The target is aryl-sulfate sulfotransferase from Hyphomicrobiales, and the sequence shown may be one domain of it.

Target sequence: MTSALKKRSAIIGGQKSSVSLEDDFWNAFVEIADARQMTLSDLLTAIDDKRRNGNLSSAVRVFVLQEVLAGRLGPKPAEPPPRRYRRVSASLDL

Starting binder, a nanobody, numbered sequentially along the chain: DVQLQASGGGSVQAGGSLRLSCVASQNISDLIILGWYRQVPGSQRERVALIYDTYISYAGSVEGRFTISRDNAKNSIYLQMNNLKPEDSAVYYCRATDNRIYWGQGTQVTVSS

A model of the two together, with the target as the first chain:
Amino acid sequence: MTSALKKRSAIIGGQKSSVSLEDDFWNAFVEIADARQMTLSDLLTAIDDKRRNGNLSSAVRVFVLQEVLAGRLGPKPAEPPPRRYRRVSASLDL
Amino acid sequence: DVQLQASGGGSVQAGGSLRLSCVASQNISDLIILGWYRQVPGSQRERVALIYDTYISYAGSVEGRFTISRDNAKNSIYLQMNNLKPEDSAVYYCRATDNRIYWGQGTQVTVSS
């Protein structure tokens, strides 16, 4: 269990920005980006584009939580993408 | 642009070991996520192992048997595969990311029972 926030720099929407997350959340975020075949910057940009308020770190933390609750993180893969209609109408709309 | 060259595949009996290597055309210390994937014909590529900084993750089916590592001085990423099973037979690909995603050419691993 990580105990400390770590600030990490990223390019988001063409601008330098930062995200502060605990290692467990950030490493889960890395796993999600890898599984989606996205770079970290691309996934951060998608989350930033959809957040309404608050800070980006919070949005990323909530995003990670929602992926876990949907079963899309963890020992590969809760949901085999394979069924006809697996994507898409997700409330995060990424 | 990064080019990745994977090698080290071959045929081995079940229970055996192989070590895969992947050499990058640029300094791998500049790459953010490094990994190994595998694919059997007719299936999607599946992740085998991932390394990000000091964080390492494995597919459950290989955990405890496979070890990913990197050697920045040799611009190389490795996958040590121990206690191989017929189910591990696949084409193995290395992958790296920075602001783009790069794939290596595959190397065939065949495990006979």
């Amino acid at each position: 269990m990580t105990s400390a926030l770590k600030k990490r720099s990223a390019i988001i929407g063409g601008q330098k920005s930062s995200v502060s997350l605990e290692d467990d959340f950030w490493n889960a975020f890395v796993e999600i980006a890898d599984a989606r075949q996205m770079t970290l910057s691309d996934l951060l940009t998608a989350i930033d584009d959809k957040r309404r308020n608050g800070n980006l770190s919070s949005a990323v933390r909530v995003f990670v939580l929602q992926e876990v609750l949907a079963g899309r993180l963890g020992p590969k893969p809760a949901e085999p993408p394979p069924r006809r209609y697996r994507r898409v109408s997700a409330s995060l709309d990424l | 642009d990064v080019q990745l060259q994977a090698s080290g595949g071959g045929s081995v009996q079940a229970g055996g070991s192989l070590r895969l290597s992947c050499v990058a055309s640029q300094n791998i210390s500049d790459l953010i996520i490094l990994g190994w994937y595998r694919q059997v014909p007719g299936s999607q590529r599946e992740r085998v192992a991932l390394i990000y900084d000091t964080y390492i993750s494995y597919a459950g089916s290989v955990e405890g048997r496979f070890t990913i590592s990197r050697d920045n001085a040799k611009n190389s990423i490795y996958l040590q595969m121990n206690n191989l099973k017929p189910e591990d037979s696949a084409v193995y690909y290395c992958r790296a990311t920075d602001n783009r995603i790069y794939w290596g050419q595959g190397t065939q691993v065949t495990v006979s029972s």

Every structure and every outcome below is computed by a structure prediction model, and no experiment has confirmed any of them.

The first variant carries Y52F/I101F. In the starting design, Y52 in CDR2 hydrogen-bonds to the target's W26 and packs against W26 and V30, while I101 in CDR3 packs on the target's Q37 and M38. Pause here, and at each later variant, to guess the result. Put simply, Y52F/I101F is predicted to make this binder stick to the target much less tightly. The starting design remains the incumbent. The model settles on no reliable arrangement, so there are no new contacts to read. Phenylalanine lacks tyrosine's hydroxyl, so the lost hydrogen bond to W26 may contribute, but the pair can't be separated.

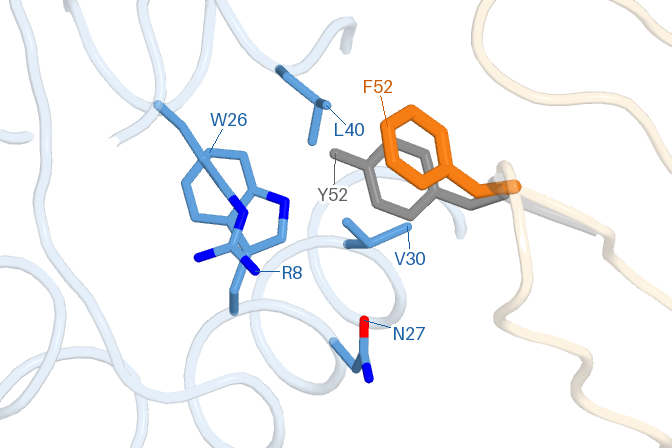
Close-up of Y52F laid onto the earlier design's pose, with the old side chain gray, the new one orange and target residues including W26 and V30 blue. Only one of the repeated predictions is pictured each time, with dashes for its possible hydrogen bonds; some don't hold up in repeat predictions, and the text doesn't count them.

The next variant, I28L/Y52F, is built on the same starting design. I28 in CDR1 has no steady contact with the target; Y52 has the W26 and V30 contacts just described. With I28L/Y52F, predicted binding comes out far weaker than for the incumbent, which stays in place. Again the new interface can't be read with confidence. I28L only reshapes a greasy side chain that sits off the target, so the missing Y52 hydroxyl is the likelier contributor, though this remains an inference.

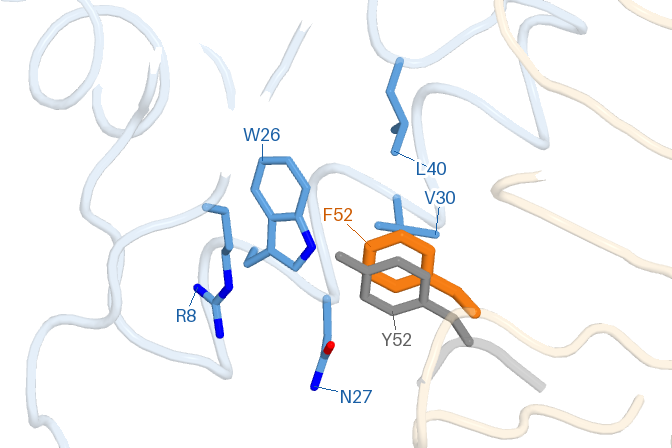
Close-up of Y52F beside the target's R8, W26, N27, V30 and L40.

Now take Y52F/N99T. N99 lies in CDR3 and makes only marginal contact with the target's T39, while Y52 is the CDR2 tyrosine on W26 and V30. Incorporating Y52F/N99T is predicted to reduce affinity sharply, and the starting design is kept. No trustworthy pose emerges. Both mutations alter polar groups, and the contacts don't show which one matters.

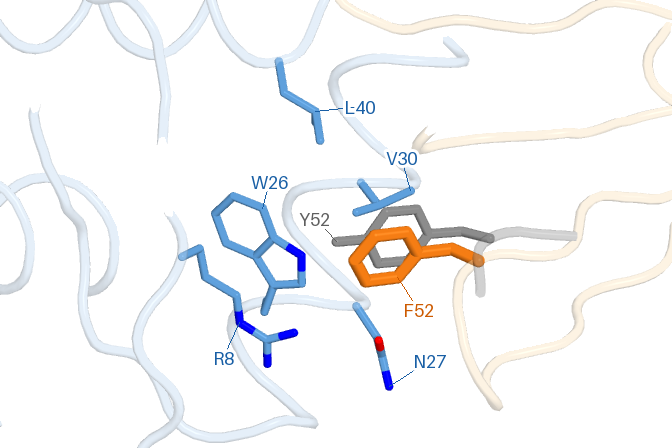
Close-up of Y52F near the target's W26, V30 and L40.

I33T/Y52F pairs CDR1 with CDR2. I33 packs on V30 and L40 of the target, next to the ground Y52 covers on W26 and V30. In silico, the I33T/Y52F variant's affinity declines steeply relative to the incumbent, so neither mutation is carried forward. The predicted placement is too uncertain to list contacts. Threonine is smaller and more polar than isoleucine, so lost greasy contact may add to the lost tyrosine hydroxyl.

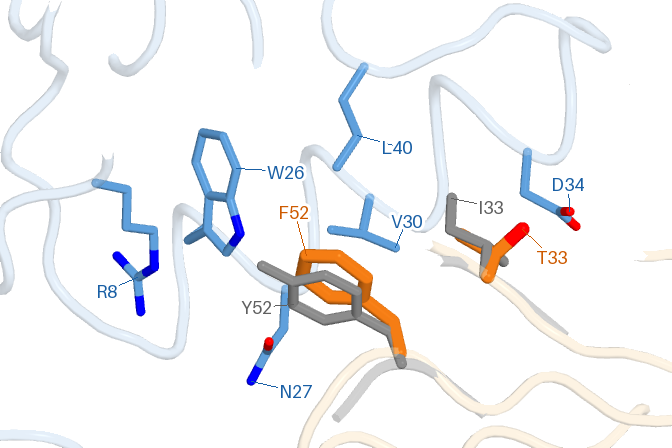
Close-up of Y52F and I33T laid onto the earlier design's pose, with the target's W26, V30, D34 and L40 among the residues drawn.

The variant L50N/N99Q leaves position 52 alone. L50 in CDR2 packs on the target's D34, and N99 in CDR3 grazes T39. Put simply, L50N/N99Q is predicted to make this binder stick to the target much less tightly. The incumbent is still the starting design. The model offers no dependable contacts for either new residue. Swapping greasy leucine for polar asparagine may cost packing at position 50, but the longer side chain at 99 could also contribute.

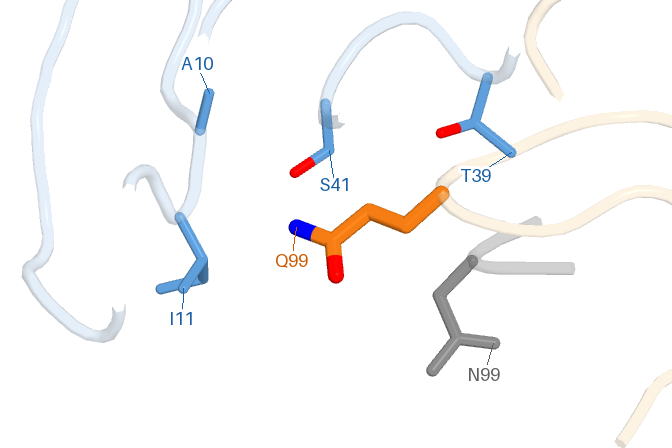
Close-up of N99Q near the target's A10, I11, T39 and S41.

R95L/D98L changes two charged CDR3 residues. R95 forms a salt bridge with the target's D34, hydrogen-bonds to that residue's backbone and packs on Q37; D98 makes only slight contact with T39. With R95L/D98L, predicted binding comes out far weaker than for the incumbent, which is retained. No firm pose is available. Leucine carries no charge, so it can't replace the salt bridge to D34, which is a plausible reason for the drop.

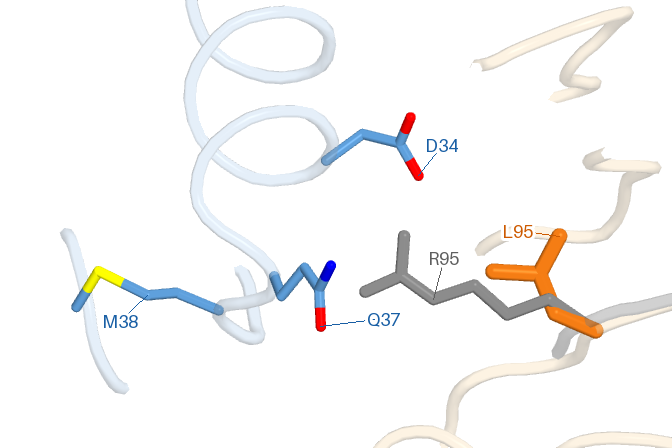
Close-up of R95L laid onto the earlier design's pose, with the target's D34, Q37 and M38.

In Y55I/R95Q, the second mutation revisits the same arginine and its contacts with D34 and Q37. Y55, in CDR2, packs on the target's N27 and E31 and hydrogen-bonds to E31. Incorporating Y55I/R95Q is predicted to reduce affinity by a wide margin, and the starting design stands. The contacts can't be read here either. Glutamine is polar but uncharged, and isoleucine has neither ring nor hydroxyl, so both sites may lose something.

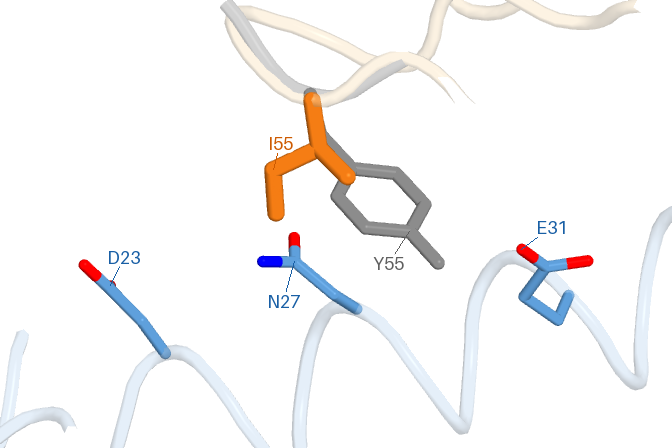
Close-up of Y55I laid onto the earlier design's pose, with the target's D23, N27 and E31.

Y52F/S57G sits entirely in CDR2. Y52 hydrogen-bonds to W26 and packs on W26 and V30, and S57 hydrogen-bonds to the target's E31. In silico, the Y52F/S57G variant's affinity declines greatly relative to the incumbent, and the starting design is kept. The predicted complex is again unsettled. Each mutation deletes a hydroxyl, so each may cost a hydrogen bond; their shares are unknown.

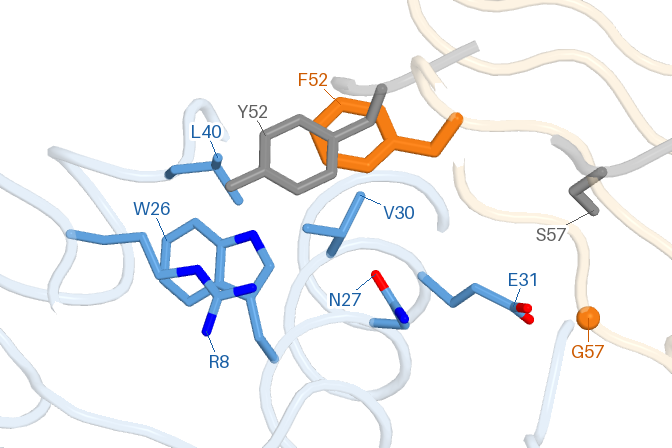
Close-up of Y52F and S57G, with W26, V30 and E31 among the target residues drawn.

I33T/I101F combines two mutations already seen in other pairs. I33 in CDR1 packs on V30 and L40; I101 in CDR3 packs on Q37 and M38. Put simply, I33T/I101F is predicted to make this binder stick to the target more tightly. Both mutations are carried forward, and this is the new incumbent. T33 has no steady target contact, while F101 packs on Q37, M38 and T39. The pose shifts: Y52 now also packs on L40, and R95 loses its hydrogen bond to the D34 backbone but keeps the salt bridge. The larger aromatic side chain at 101 probably helps cover the loop, though the pair moves together.

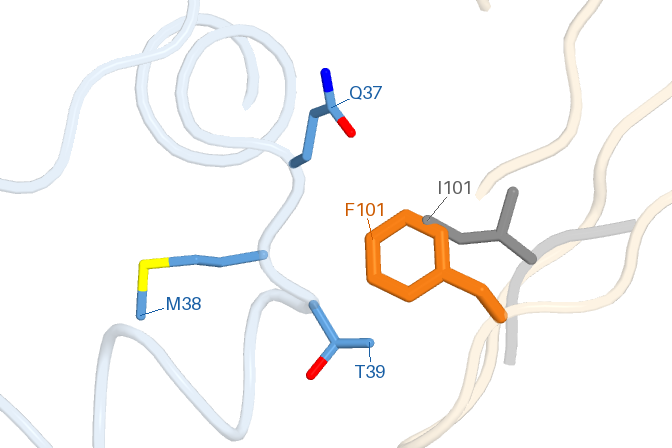
Close-up of I101F against the target's Q37, M38 and T39.

On this new incumbent comes L50M/D98E. L50 packs on the target's D34, and D98 sits at the edge of T39. With L50M/D98E, predicted binding comes out weaker than for the incumbent, so neither mutation is kept. M50 packs on V30 as well as D34, E98 still only grazes T39, and the pose shifts. The listed contacts don't explain the decline; an extra contact isn't always a gain.

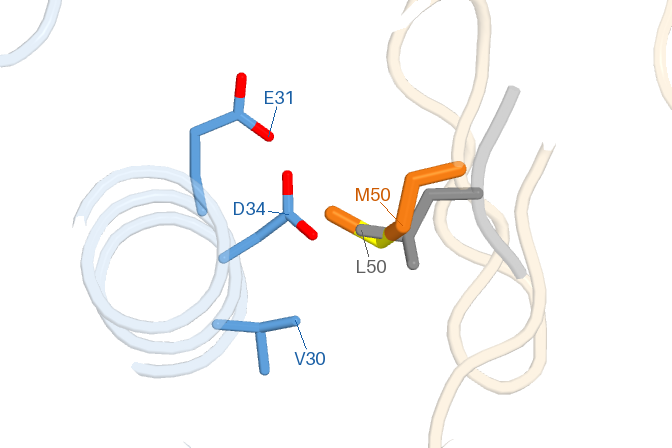
Close-up of L50M near the target's V30, E31 and D34.

L50V/S57G returns to the leucine on D34 and the serine hydrogen-bonded to E31, both in CDR2. Incorporating L50V/S57G is predicted to reduce affinity heavily, and the I33T/I101F design remains the incumbent. No confident arrangement follows. Valine is shorter than leucine and glycine has no hydroxyl, so lost packing and a lost hydrogen bond are both reasonable suspects.

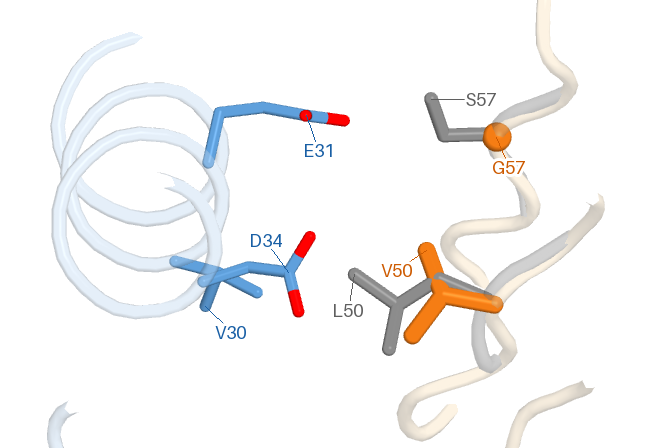
Close-up of L50V and S57G laid onto the earlier design's pose, with the target's V30, E31 and D34.

Y55N/A59W also stays within CDR2. Y55 packs on N27 and E31 and hydrogen-bonds to E31; A59 has no steady contact with the target. In silico, the Y55N/A59W variant's affinity declines markedly relative to the incumbent, which is unchanged. The model gives no contacts to trust. Asparagine is polar but lacks the aromatic ring, so lost packing may matter, and the bulky tryptophan could also disturb the fit.

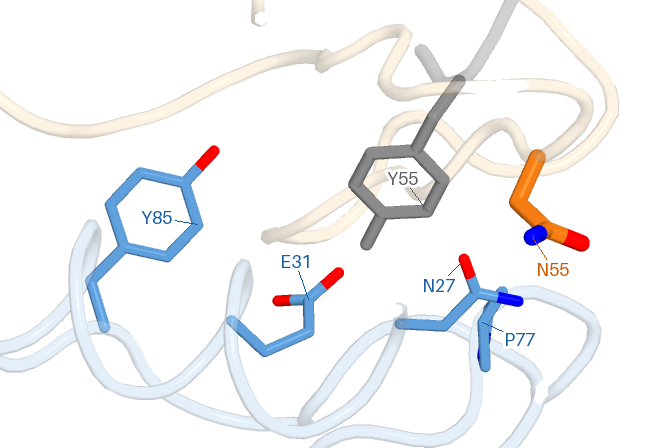
Close-up of Y55N with the target's N27, E31, P77 and Y85.

N99T/F101M works in CDR3. In the incumbent, N99 lightly touches T39 and S41, while F101 packs on Q37, M38 and T39. Put simply, N99T/F101M is predicted to make this binder stick to the target more tightly. Both mutations join I33T in the new incumbent. T99 packs on I11 and S41, and its backbone hydrogen-bonds to T39. M101 keeps all three of F101's contacts, and after a shift in pose T97 packs on T39. Threonine's methyl group suits packing beside I11, which may help, but the mutations aren't tested separately.

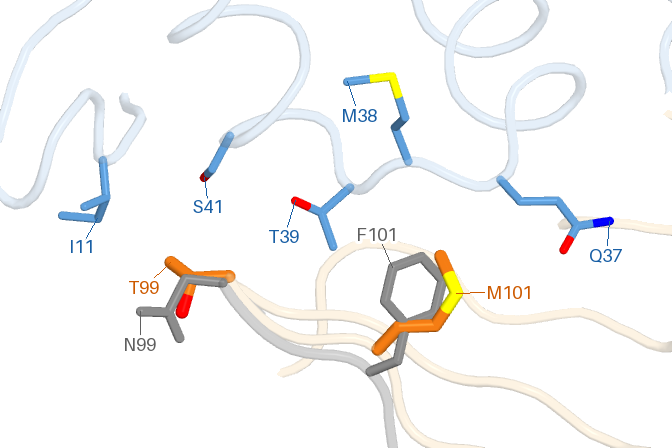
Close-up of F101M and N99T with the target's I11, Q37, M38, T39 and S41.

Y55F/R95A tests two established contact sites. Y55 packs on N27 and E31 and hydrogen-bonds to E31; R95 holds its salt bridge with D34. With Y55F/R95A, predicted binding comes out far weaker than for the incumbent, and both original residues stay. No reliable pose is found. Phenylalanine keeps the ring but not the hydroxyl, and alanine removes the charge, so two polar links to acidic target residues are probably at stake.

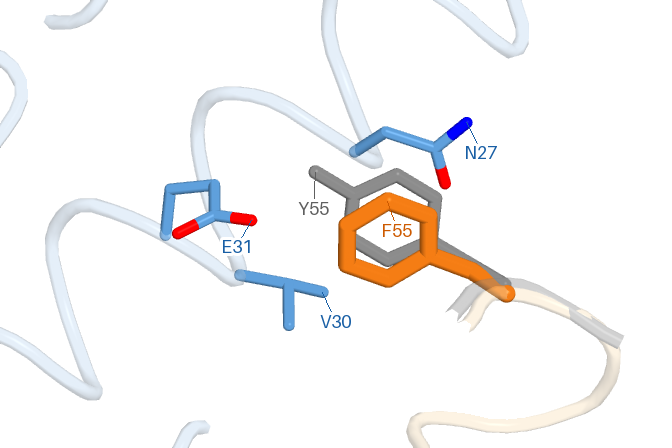
Close-up of Y55F laid onto the earlier design's pose, with the target's N27, V30 and E31.

T99D/R100G changes neighbors in CDR3. T99 packs on I11 and S41, with a backbone hydrogen bond to T39; R100 touches T39 only marginally. Incorporating T99D/R100G is predicted to reduce affinity, and the incumbent keeps T99 and R100. The pose shifts, leaving D99 with only light contacts to I11, T39, S41 and D42, and G100 still at the edge of T39. A negative charge is a poor match for greasy I11 and acidic D42, a likely but unisolated cause.

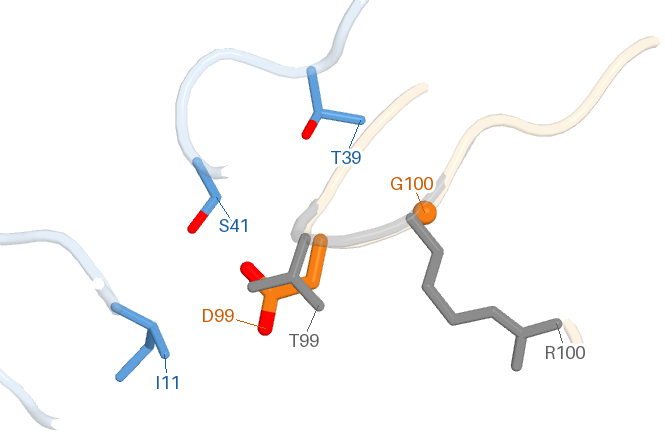
Close-up of T99D and R100G with the target's I11, T39 and S41.

R95T/D98E again pairs the arginine bonded to D34 with the aspartate that lightly meets T39. In silico, the R95T/D98E variant's affinity declines far below the incumbent's, so no change is carried forward. The interface can't be resolved confidently. Threonine is short and uncharged, so it can't supply the salt bridge that R95 makes, which probably contributes.

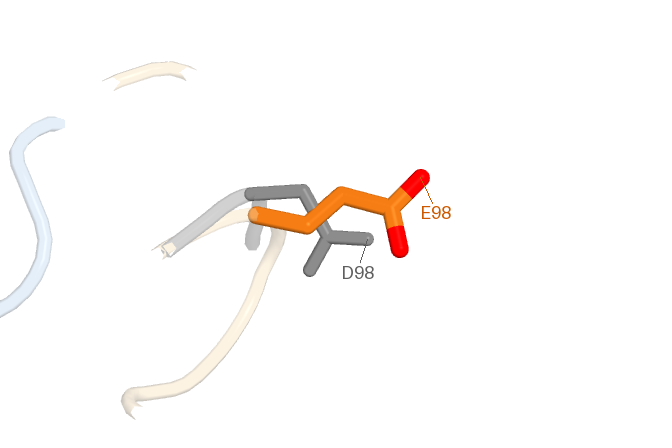
Close-up of D98E laid onto the earlier design's pose, with no target residue near enough to be drawn.

I32D/Y52F joins CDR1 and CDR2. I32 makes slight contact with L40; Y52 hydrogen-bonds to W26 and packs on W26, V30 and L40. Put simply, I32D/Y52F is predicted to make this binder stick to the target more tightly. Both mutations are carried forward into the new incumbent. D32 packs on L40, F52 packs on R8, W26, V30 and L40, and after a pose shift D53 forms a salt bridge with R8. That new charge pairing may offset the lost tyrosine hydroxyl, although neither mutation is isolated.

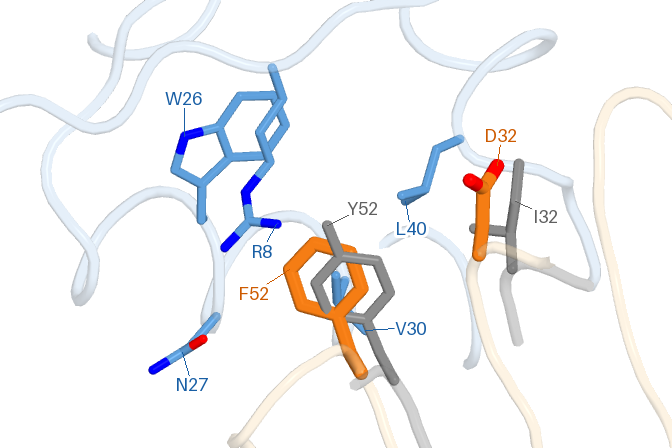
Close-up of Y52F and I32D with the target's R8, W26, N27, V30 and L40.

D32E/Y55G starts from that incumbent. D32 packs on L40; Y55 packs on N27 and E31 and hydrogen-bonds to E31. With D32E/Y55G, predicted binding comes out far weaker than for the incumbent, so D32 and Y55 stay. E32 hydrogen-bonds to S41 and to the backbone of L40 and S41, and still packs on L40, but G55 has no steady contact. The pose shifts: F52 gains N27 but loses R8 and L40, D53 hydrogen-bonds to W26, and T54 packs on D23. Losing the whole tyrosine side chain probably outweighs the gains at 32.

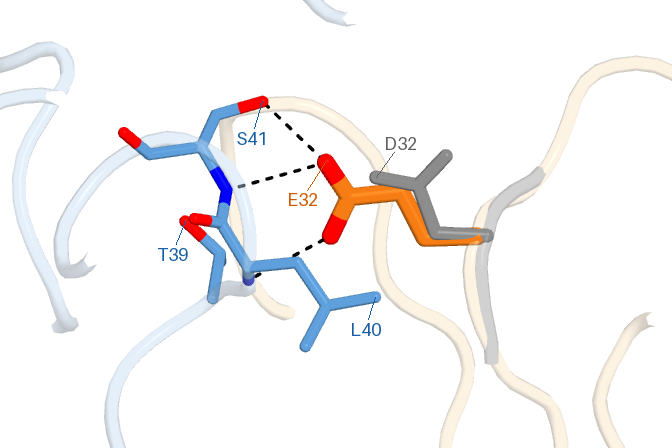
Close-up of D32E, with the old binder laid onto the new pose and the target's T39, L40 and S41 shown.

The overall best is the design carrying I32D, I33T, Y52F, N99T and I101M, predicted to bind far more strongly than the starting design, with moderate confidence in its interface.

Final binder sequence: DVQLQASGGGSVQAGGSLRLSCVASQNISDLDTLGWYRQVPGSQRERVALIFDTYISYAGSVEGRFTISRDNAKNSIYLQMNNLKPEDSAVYYCRATDTRMYWGQGTQVTVSS

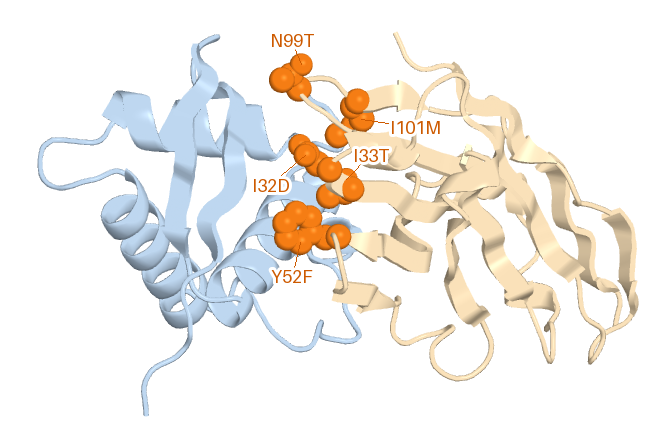
The whole final complex, with the target pale blue, the binder pale orange and the side chains that differ from the start as orange spheres.

What does this target want from a binder? The predictions favor positive charge facing its acidic helix residues, E31 and D34. Keep R95: leucine, glutamine, alanine and threonine all accompany large predicted losses, though always beside another mutation. R47 also bridges to E31 and D34, and Y37 hydrogen-bonds to D34, but neither is tested. Keep Y55 for both its ring and its hydroxyl, since isoleucine, asparagine, phenylalanine and glycine all fare badly in their pairs. S57 is best left able to hydrogen-bond to E31, and L50 left as leucine, with the same doubt about partners.

Position 52 needs an aromatic side chain against W26 and V30. Phenylalanine fails repeatedly in the starting design yet succeeds alongside I32D in a later one, so judge a mutation in its context. Nearby, an acid at 53 suits basic K6 and R8. At 101, a large greasy side chain suits Q37 and M38; at 99, threonine suits I11 and S41 better than aspartate appears to. Position 33 tolerates threonine in the improved designs. Above all, avoid stripping charge from 95 or the tyrosine from 55, and don't count new contacts as proof of a better binder.